The target is a putative bacterial pterin-4-alpha-carbinolamine dehydratase.

Target sequence: MKRLSERAFEKLNNASKALKNNEVLEYLHQLDNWIIAKEGETSQLHKSYKFKNFIEALEFTNRIGAIAEEYNHHPAILTEWGKVEVRWWTHSVGGLHLNDFIMAEKSDGLLR

Starting nanobody, numbered sequentially along the chain: EVQLVESGGGLVQAGGSLRLSCVASGINIFGDIAAWYRQPPGNERDWVATILGDDAAYADSVKGRFTVSRDNAKNTLYLQMNSLEPEDTATYYCWDNSREIWGQGTLVTVSS

Predicted structure:
């Protein structure tokens, strides 16, 4: 199986489909401390990041926002004092797509 | 109160088989993502296998030799390890996606 670092962000079209469960499971373990969360029947990638205070959490939130705008693919973000929760999924497929895993990896890269 | 407990490790000769068990207490792993990882001596923890329902994924190094399964009635995750090689020597851990928890590990030693 190809590594996420070797994959490019894909443009979505009407033929795009959610990943199969086995693909989701294999990609999940290429990420650092991400989990699959459910909102109703929709699977989402989820990670909670810890920070020293609210200003650092807000700065990270804005950096996530910047990559979301760059790729025109947008997450849910919850920012609290000392914590940012990020969820990625693809609305048009009703679940997880390769792009969500790519964005999760890019999210972690913002801290390096 | 919420625990994962691995068992079934031990010393085995190359070519042999072992079955590991991970019993979950205080949580229901049915319908959730659960995984096996291993940490070889002096190395970082590596992913081995993951299961969700009837779907499973495996690291390339164990495909065809290892099988992950689950018994919902016993709330137990299994790893059947066949054709063991010395390189499979490691402490094996189970992991639960929803709670992001690990077991304490069970040592497998494969002698040449």
């Amino acid at each position: 199986m190809k590594r996420l670092s070797e994959r490019a962000f894909e443009k979505l079209n009407n033929a795009s489909k959610a990943l199969k469960n086995n693909e989701v499971l294999e990609y999940l373990h290429q990420l650092d401390n991400w989990i699959i969360a459910k909102e109703g029947e929709t699977s989402q990638l989820h990670k909670s990041y810890k920070f020293k205070n609210f200003i650092e959490a807000l700065e990270f939130t804005n950096r996530i926002g910047a990559i979301a705008e760059e790729y025109n693919h947008h997450p849910a973000i919850l920012t609290e004092w000392g914590k940012v929760e990020v969820r990625w999924w693809t609305h048009s497929v009703g679940g997880l797509h390769l792009n969500d895993f790519i964005m999760a990896e890019k999210s972690d890269g913002l801290l390096r | 109160e919420v625990q994962l407990v691995e068992s079934g490790g031990g010393l085995v000769q190359a070519g042999g088989s072992l079955r590991l068990s991970c019993v979950a207490s205080g949580i229901n792993i049915f319908g959730d993502i659960a995984a096996w990882y291993r940490q070889p001596p002096g190395n970082e923890r590596d992913w081995v296998a993951t299961i969700l329902g009837d779907d499973a994924a495996y690291a390339d190094s164990v495909k065809g030799r290892f099988t992950v399964s689950r018994d919902n009635a016993k709330n137990t995750l299994y790893l059947q390890m066949n054709s063991l090689e010395p390189e499979d020597t490691a402490t094996y851990y189970c992991w639960d996606n929803s709670r992001e928890i690990w077991g304490q590990g069970t040592l497998v030693t494969v002698s040449s």

All structures and binding outcomes here come from computation rather than experiment.

The first round tests the binder carrying G53E/D55S, which is predicted to bind less well than the starting design. In CDR2, D55 hydrogen-bonds to target N21, whereas S55 only grazes target N21 and L25, and the new E53 hardly reaches N21. Binder I33 also loses target L25, and framework Y37 loses its hydrogen bond to target H29. With little to offset these losses, the starting design is kept.

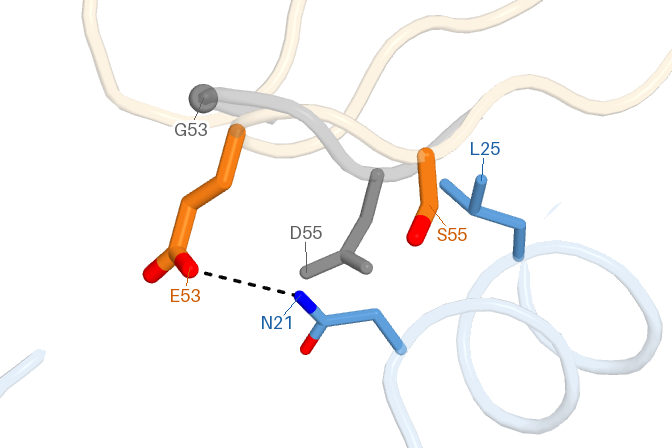
D55S and G53E beside target N21 and L25, with old side chains in gray, new ones in orange and target residues in blue. Only one of the repeated predictions is pictured each time, with dashes for its possible hydrogen bonds; some don't hold up in repeat predictions, and the text doesn't count them.

If N28S/I33V/D55S is introduced, predicted binding stays about the same. In CDR1, the shorter V33 keeps target I36 but gives up L25, and position 28 has no lasting contact in either form. S55 trades the hydrogen bond for packing against target N21 and N22. The binder shifts, bringing its L52 onto target V24 while its Y37 and T50 lose their hydrogen bonds to target H29. Gains and losses may cancel, and the edits are not retained.

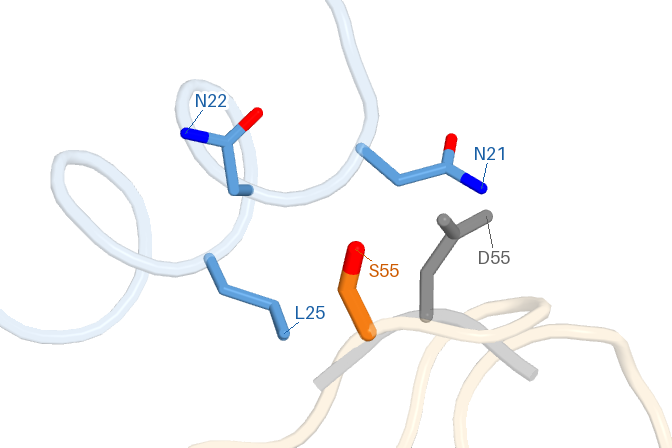
D55S with target N21, N22 and L25.

For I33W/L52H/D55E, the predicted effect on binding is strongly unfavorable. Binder I33 and L52 both rest against target L25, and D55 bonds to target N21, but the variant has no reliable placement. A bulky indole and a polar imidazole may fit poorly around this aliphatic patch, although no single edit can be blamed. The starting design stands.

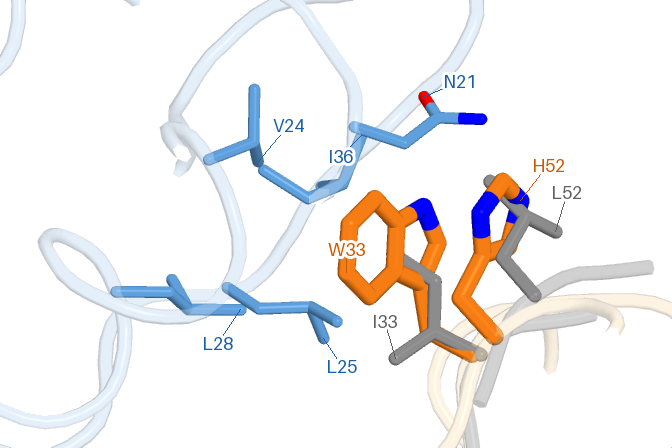
I33W and L52H near target V24, L25, L28 and I36.

With I51V/A57K/N97F, the modelled complex weakens sharply, and the edits are dropped. Binder I51 only brushes target L25, A57 lies against target L25 and E26, and N97 in CDR3 hydrogen-bonds to the backbone of target I36. The variant's position is too uncertain to assign new contacts, but phenylalanine has no side-chain group that could make that bond.

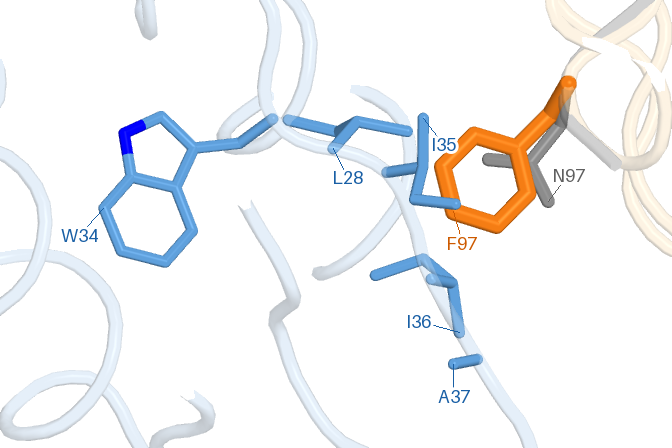
N97F, overlaid on the earlier design's pose, near target W34, I35 and I36.

The binder carrying G53E/A57L/S98T is predicted to far outperform the starting design and becomes the best design so far. E53 now hydrogen-bonds to target N21, L57 lies against target E26 and H29, and T98 bonds to the backbone of target I36, which S98 did not hold. The binder shifts, adding contacts from its I33, L52 and D55 to target L28, V24 and N22, respectively.

The hydrogen bonds from binder Y37 and T50 to target H29 disappear, so they seem dispensable. The gain plausibly reflects fuller coverage of the target helix and an added anchor on the neighboring strand. It belongs to the edits together, since G53E was also present in the first round.

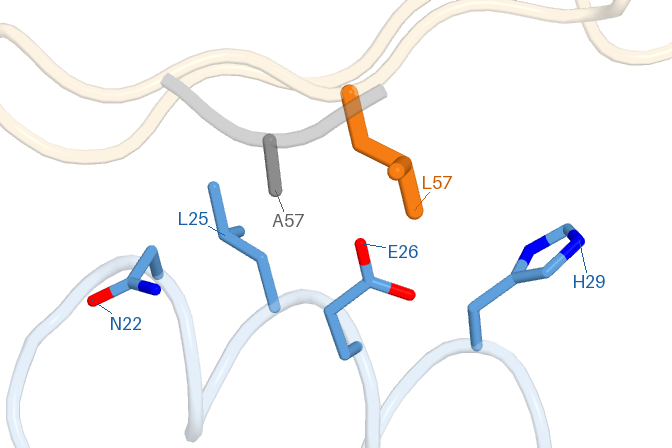
A57L with target L25, E26 and H29.

If L52D/N97Y is added, predicted binding is severely impaired, so the best design so far is unchanged. Binder L52 sits against target N21, V24 and L25, and N97 bonds to the backbone of both target W34 and I36. No dependable complex emerges for the variant. Placing a carboxylate on a largely nonpolar patch and replacing a compact amide with a ring could each be costly.

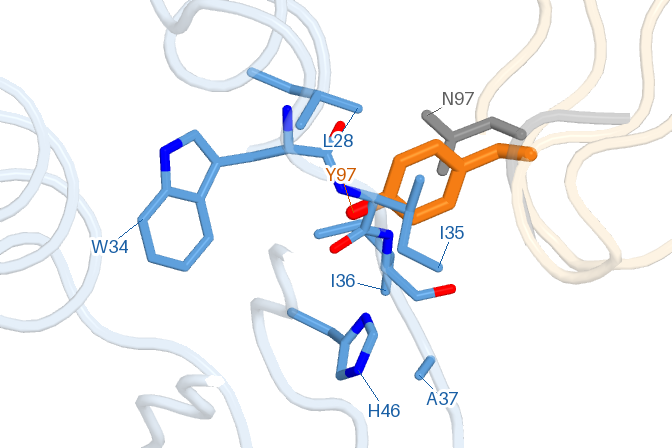
N97Y, overlaid on the earlier design's pose, near target W34, I35 and I36.

For I33V/L52F/N97V, the binding prediction is again strongly unfavorable, and the set is discarded. The contacts of binder I33 with target L28 and I36, and of L52 with the helix, give way to an unresolved placement. F52 remains hydrophobic but changes shape, and the V97 side chain cannot hydrogen-bond. Because I33V was tolerated in an earlier combination, these two are the likelier causes.

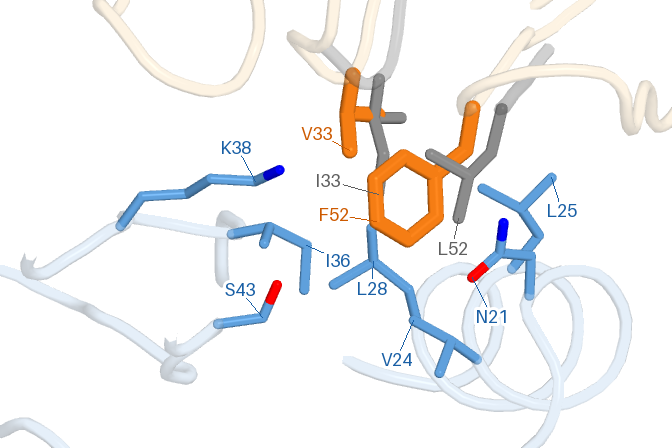
L52F and I33V near target V24, L25, L28 and I36.

With N28S/F30E/I33V, the modelled complex strengthens, and all three CDR1 edits are carried forward. V33 keeps target I36 and releases L28, while binder positions 28 and 30 have no persistent contact before or after. The backbone of binder G31 gains a hydrogen bond to target K38, and binder T98 now packs against target I36. The benefit may therefore be indirect, through a loop that settles better beside the strand.

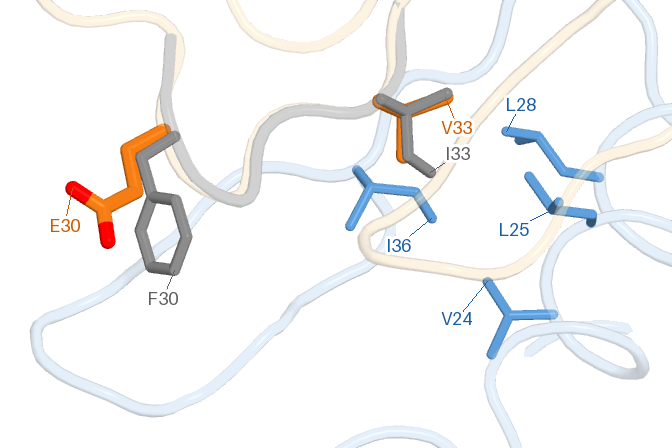
I33V and F30E with target L25, L28 and I36.

The binder carrying E53Y/N97V is expected to bind far less well than the best design so far and is not kept. Y53 hydrogen-bonds to target K38 in place of N21. V97 still touches target I35 but loses the backbone bonds to W34 and I36, and binder T98 no longer packs against I36. Nonpolar contact, including a renewed one between binder V33 and target L28, apparently cannot replace those anchors.

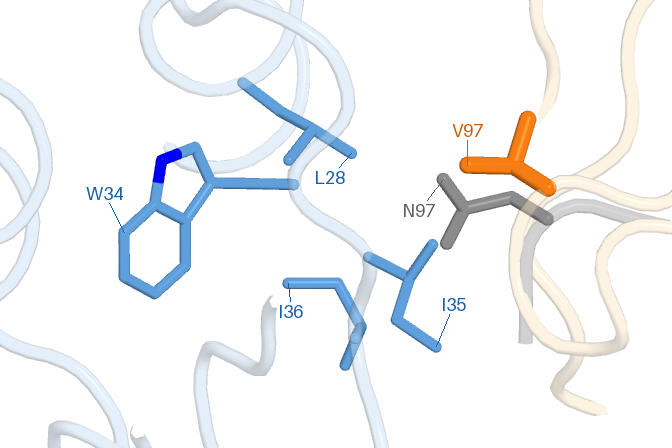
N97V with target L28, W34, I35 and I36.

If A34L/R99K is introduced, predicted binding improves, giving a new best design so far. Neither binder position, in CDR1 and CDR3 respectively, holds a stable target contact before or after, and the bond from binder G31 to target K38 is lost. The contacts do not explain this gain.

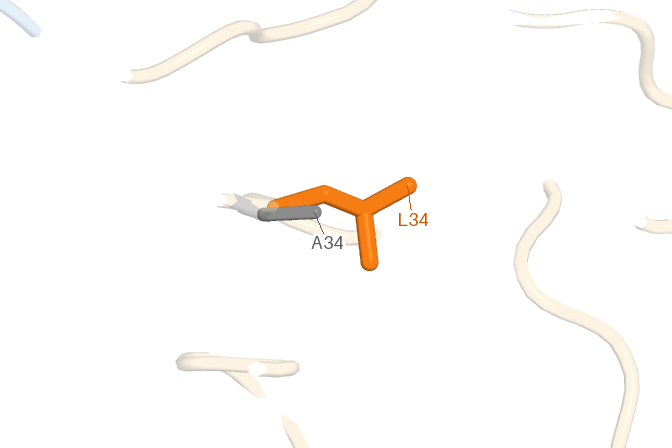
A34L, with no target residue close enough to be drawn.

For I51V/D55E/N97Y, the computed effect on binding is strongly unfavorable, and the edits are set aside. V51 still only skims target L25, and E55 preserves the contacts with target N21 and N22. Y97 lies against target L28 and I35 but forfeits the bonds to the backbone of W34 and I36. That loss is the likeliest cause, and a restored hydrogen bond from binder T50 to target H29 does not rescue the design.

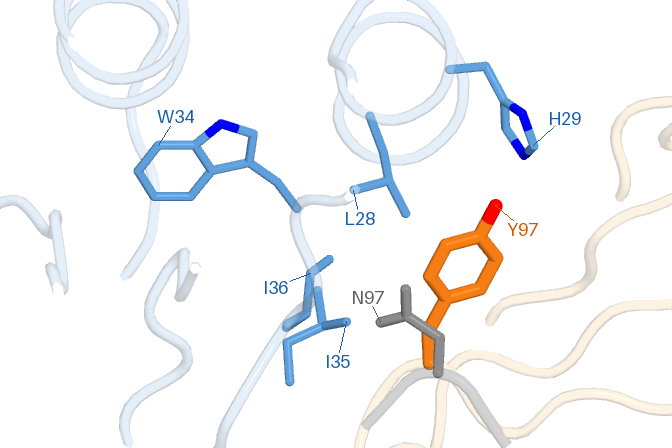
N97Y with target L28, W34, I35 and I36.

With G31A/N97D/E100K, the complex is predicted to weaken greatly, so none is adopted. A31 loses glycine's marginal contact with target K38, and K100 only grazes target I35, where E100 packed. D97 loses the backbone bonds, and binder T98 also lets go of target I36. Aspartate matches asparagine in size but lacks its hydrogen-bond donor, suggesting that size alone is not enough here.

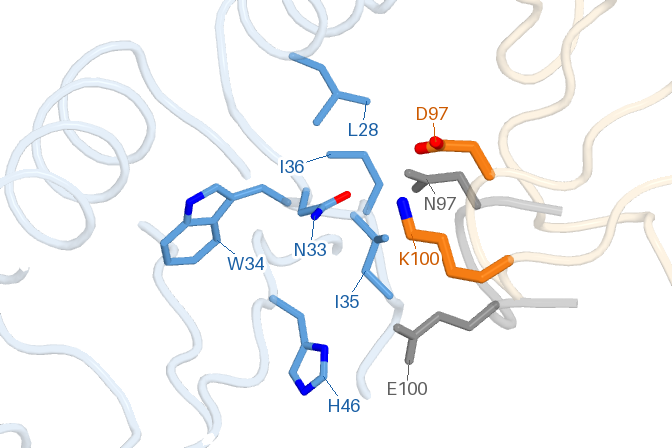
N97D and E100K near target N33, W34, I35 and I36.

The binder carrying L52F/L57F/T98G is predicted to fall far short of the best design so far, which stays in place. F52 keeps leucine's target partners, F57 adds target L25, and binder T50 and D55 regain hydrogen bonds to target H29 and N21. G98, however, loses threonine's bond to the target I36 backbone and its packing against I36 and A37. A looser hold on the strand may outweigh the added helix contacts, though the rings could also fit poorly.

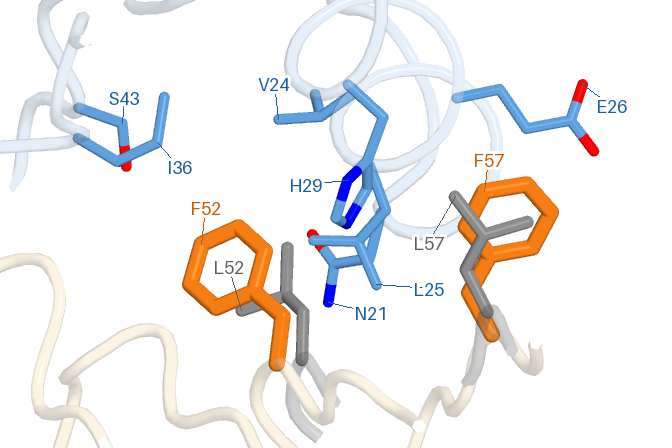
L52F and L57F with target V24, L25, E26 and H29.

If D55T/E100N is introduced, predicted binding is essentially unchanged, and the edits are not carried forward. T55 lies against target N21 and N22 as aspartate did, N100 keeps target I35, and binder W95 gains contact with I35. Neither binder position appears to need its negative charge.

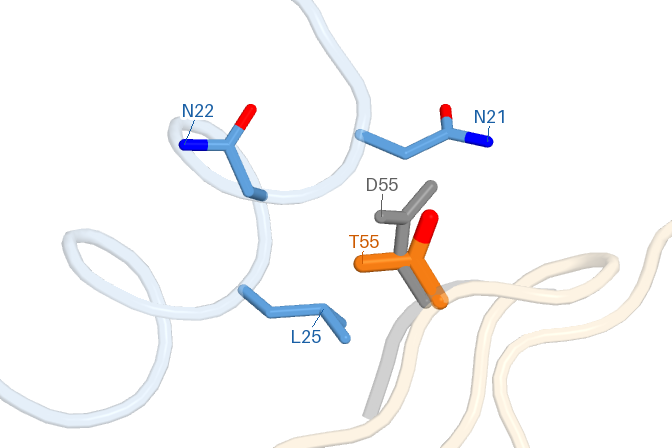
D55T with target N21, N22 and L25.

For L52R/A56G/E100D, the binding forecast is strongly unfavorable, and the set is rejected. Binder L52 covers target N21, V24 and L25, A56 just reaches L25, and E100 rests on target I35, but the variant cannot be placed with confidence. A long, charged arginine probably suits the V24 and L25 patch poorly, although the other edits may contribute.

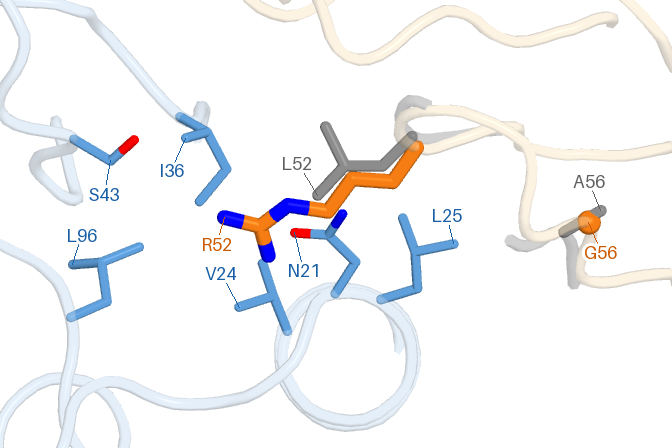
L52R and A56G, overlaid on the earlier design's pose, near target N21, V24 and L25.

With E53G/N97Q/E100Q, the modelled complex weakens markedly, and the edits are left out. G53 loses the hydrogen bond to target N21, while Q100 keeps target I35. Q97 also touches I35 but makes neither backbone bond, and binder T98 loses its packing against target I36. Glutamine retains the amide, yet its extra methylene probably puts that group out of register.

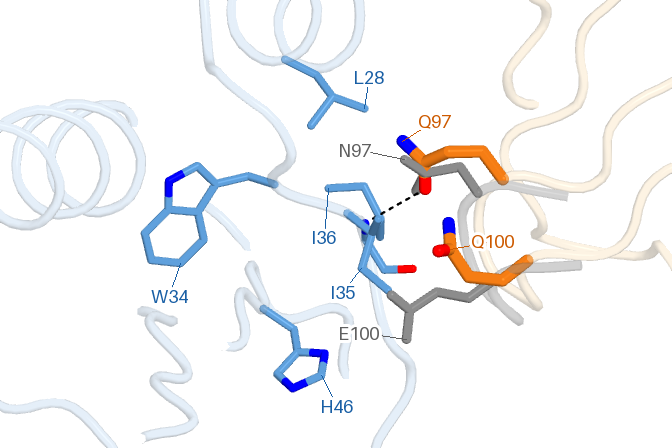
N97Q and E100Q with target W34, I35 and I36.

The best design overall carries N28S/F30E/I33V/A34L/G53E/A57L/S98T/R99K. It has a confidently modelled interface and is predicted to bind far better than the starting design.

Final sequence: EVQLVESGGGLVQAGGSLRLSCVASGISIEGDVLAWYRQPPGNERDWVATILEDDALYADSVKGRFTVSRDNAKNTLYLQMNSLEPEDTATYYCWDNTKEIWGQGTLVTVSS

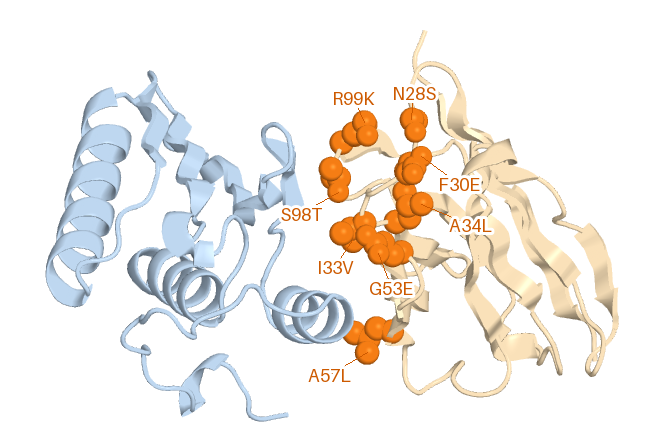
The whole final complex, with the target in pale blue, the binder in pale orange and side chains that differ from the start as orange spheres.

The predictions favor a binder that grips both the target strand around W34 to A37 and the helix from N21 to H29. At the strand, they favor asparagine at binder position 97 and threonine at 98 for backbone hydrogen bonds, with binder V33 against target I36. At the helix, they favor leucine at binder position 52 over target V24 and L25, leucine at 57 against target E26 and H29, and glutamate at 53 bonding to target N21. Binder W47 and T50 add packing, while positions 55 and 100 tolerate modest neutral polar side chains.

The predictions disfavor aromatic or charged replacements for binder L52, glycine at 98, and every replacement tried for N97, whether nonpolar, aromatic, acidic or merely longer. Extra contact with the helix does not appear to compensate for lost backbone bonds at the strand. Because every round combines edits, these preferences remain inferences from recurring patterns.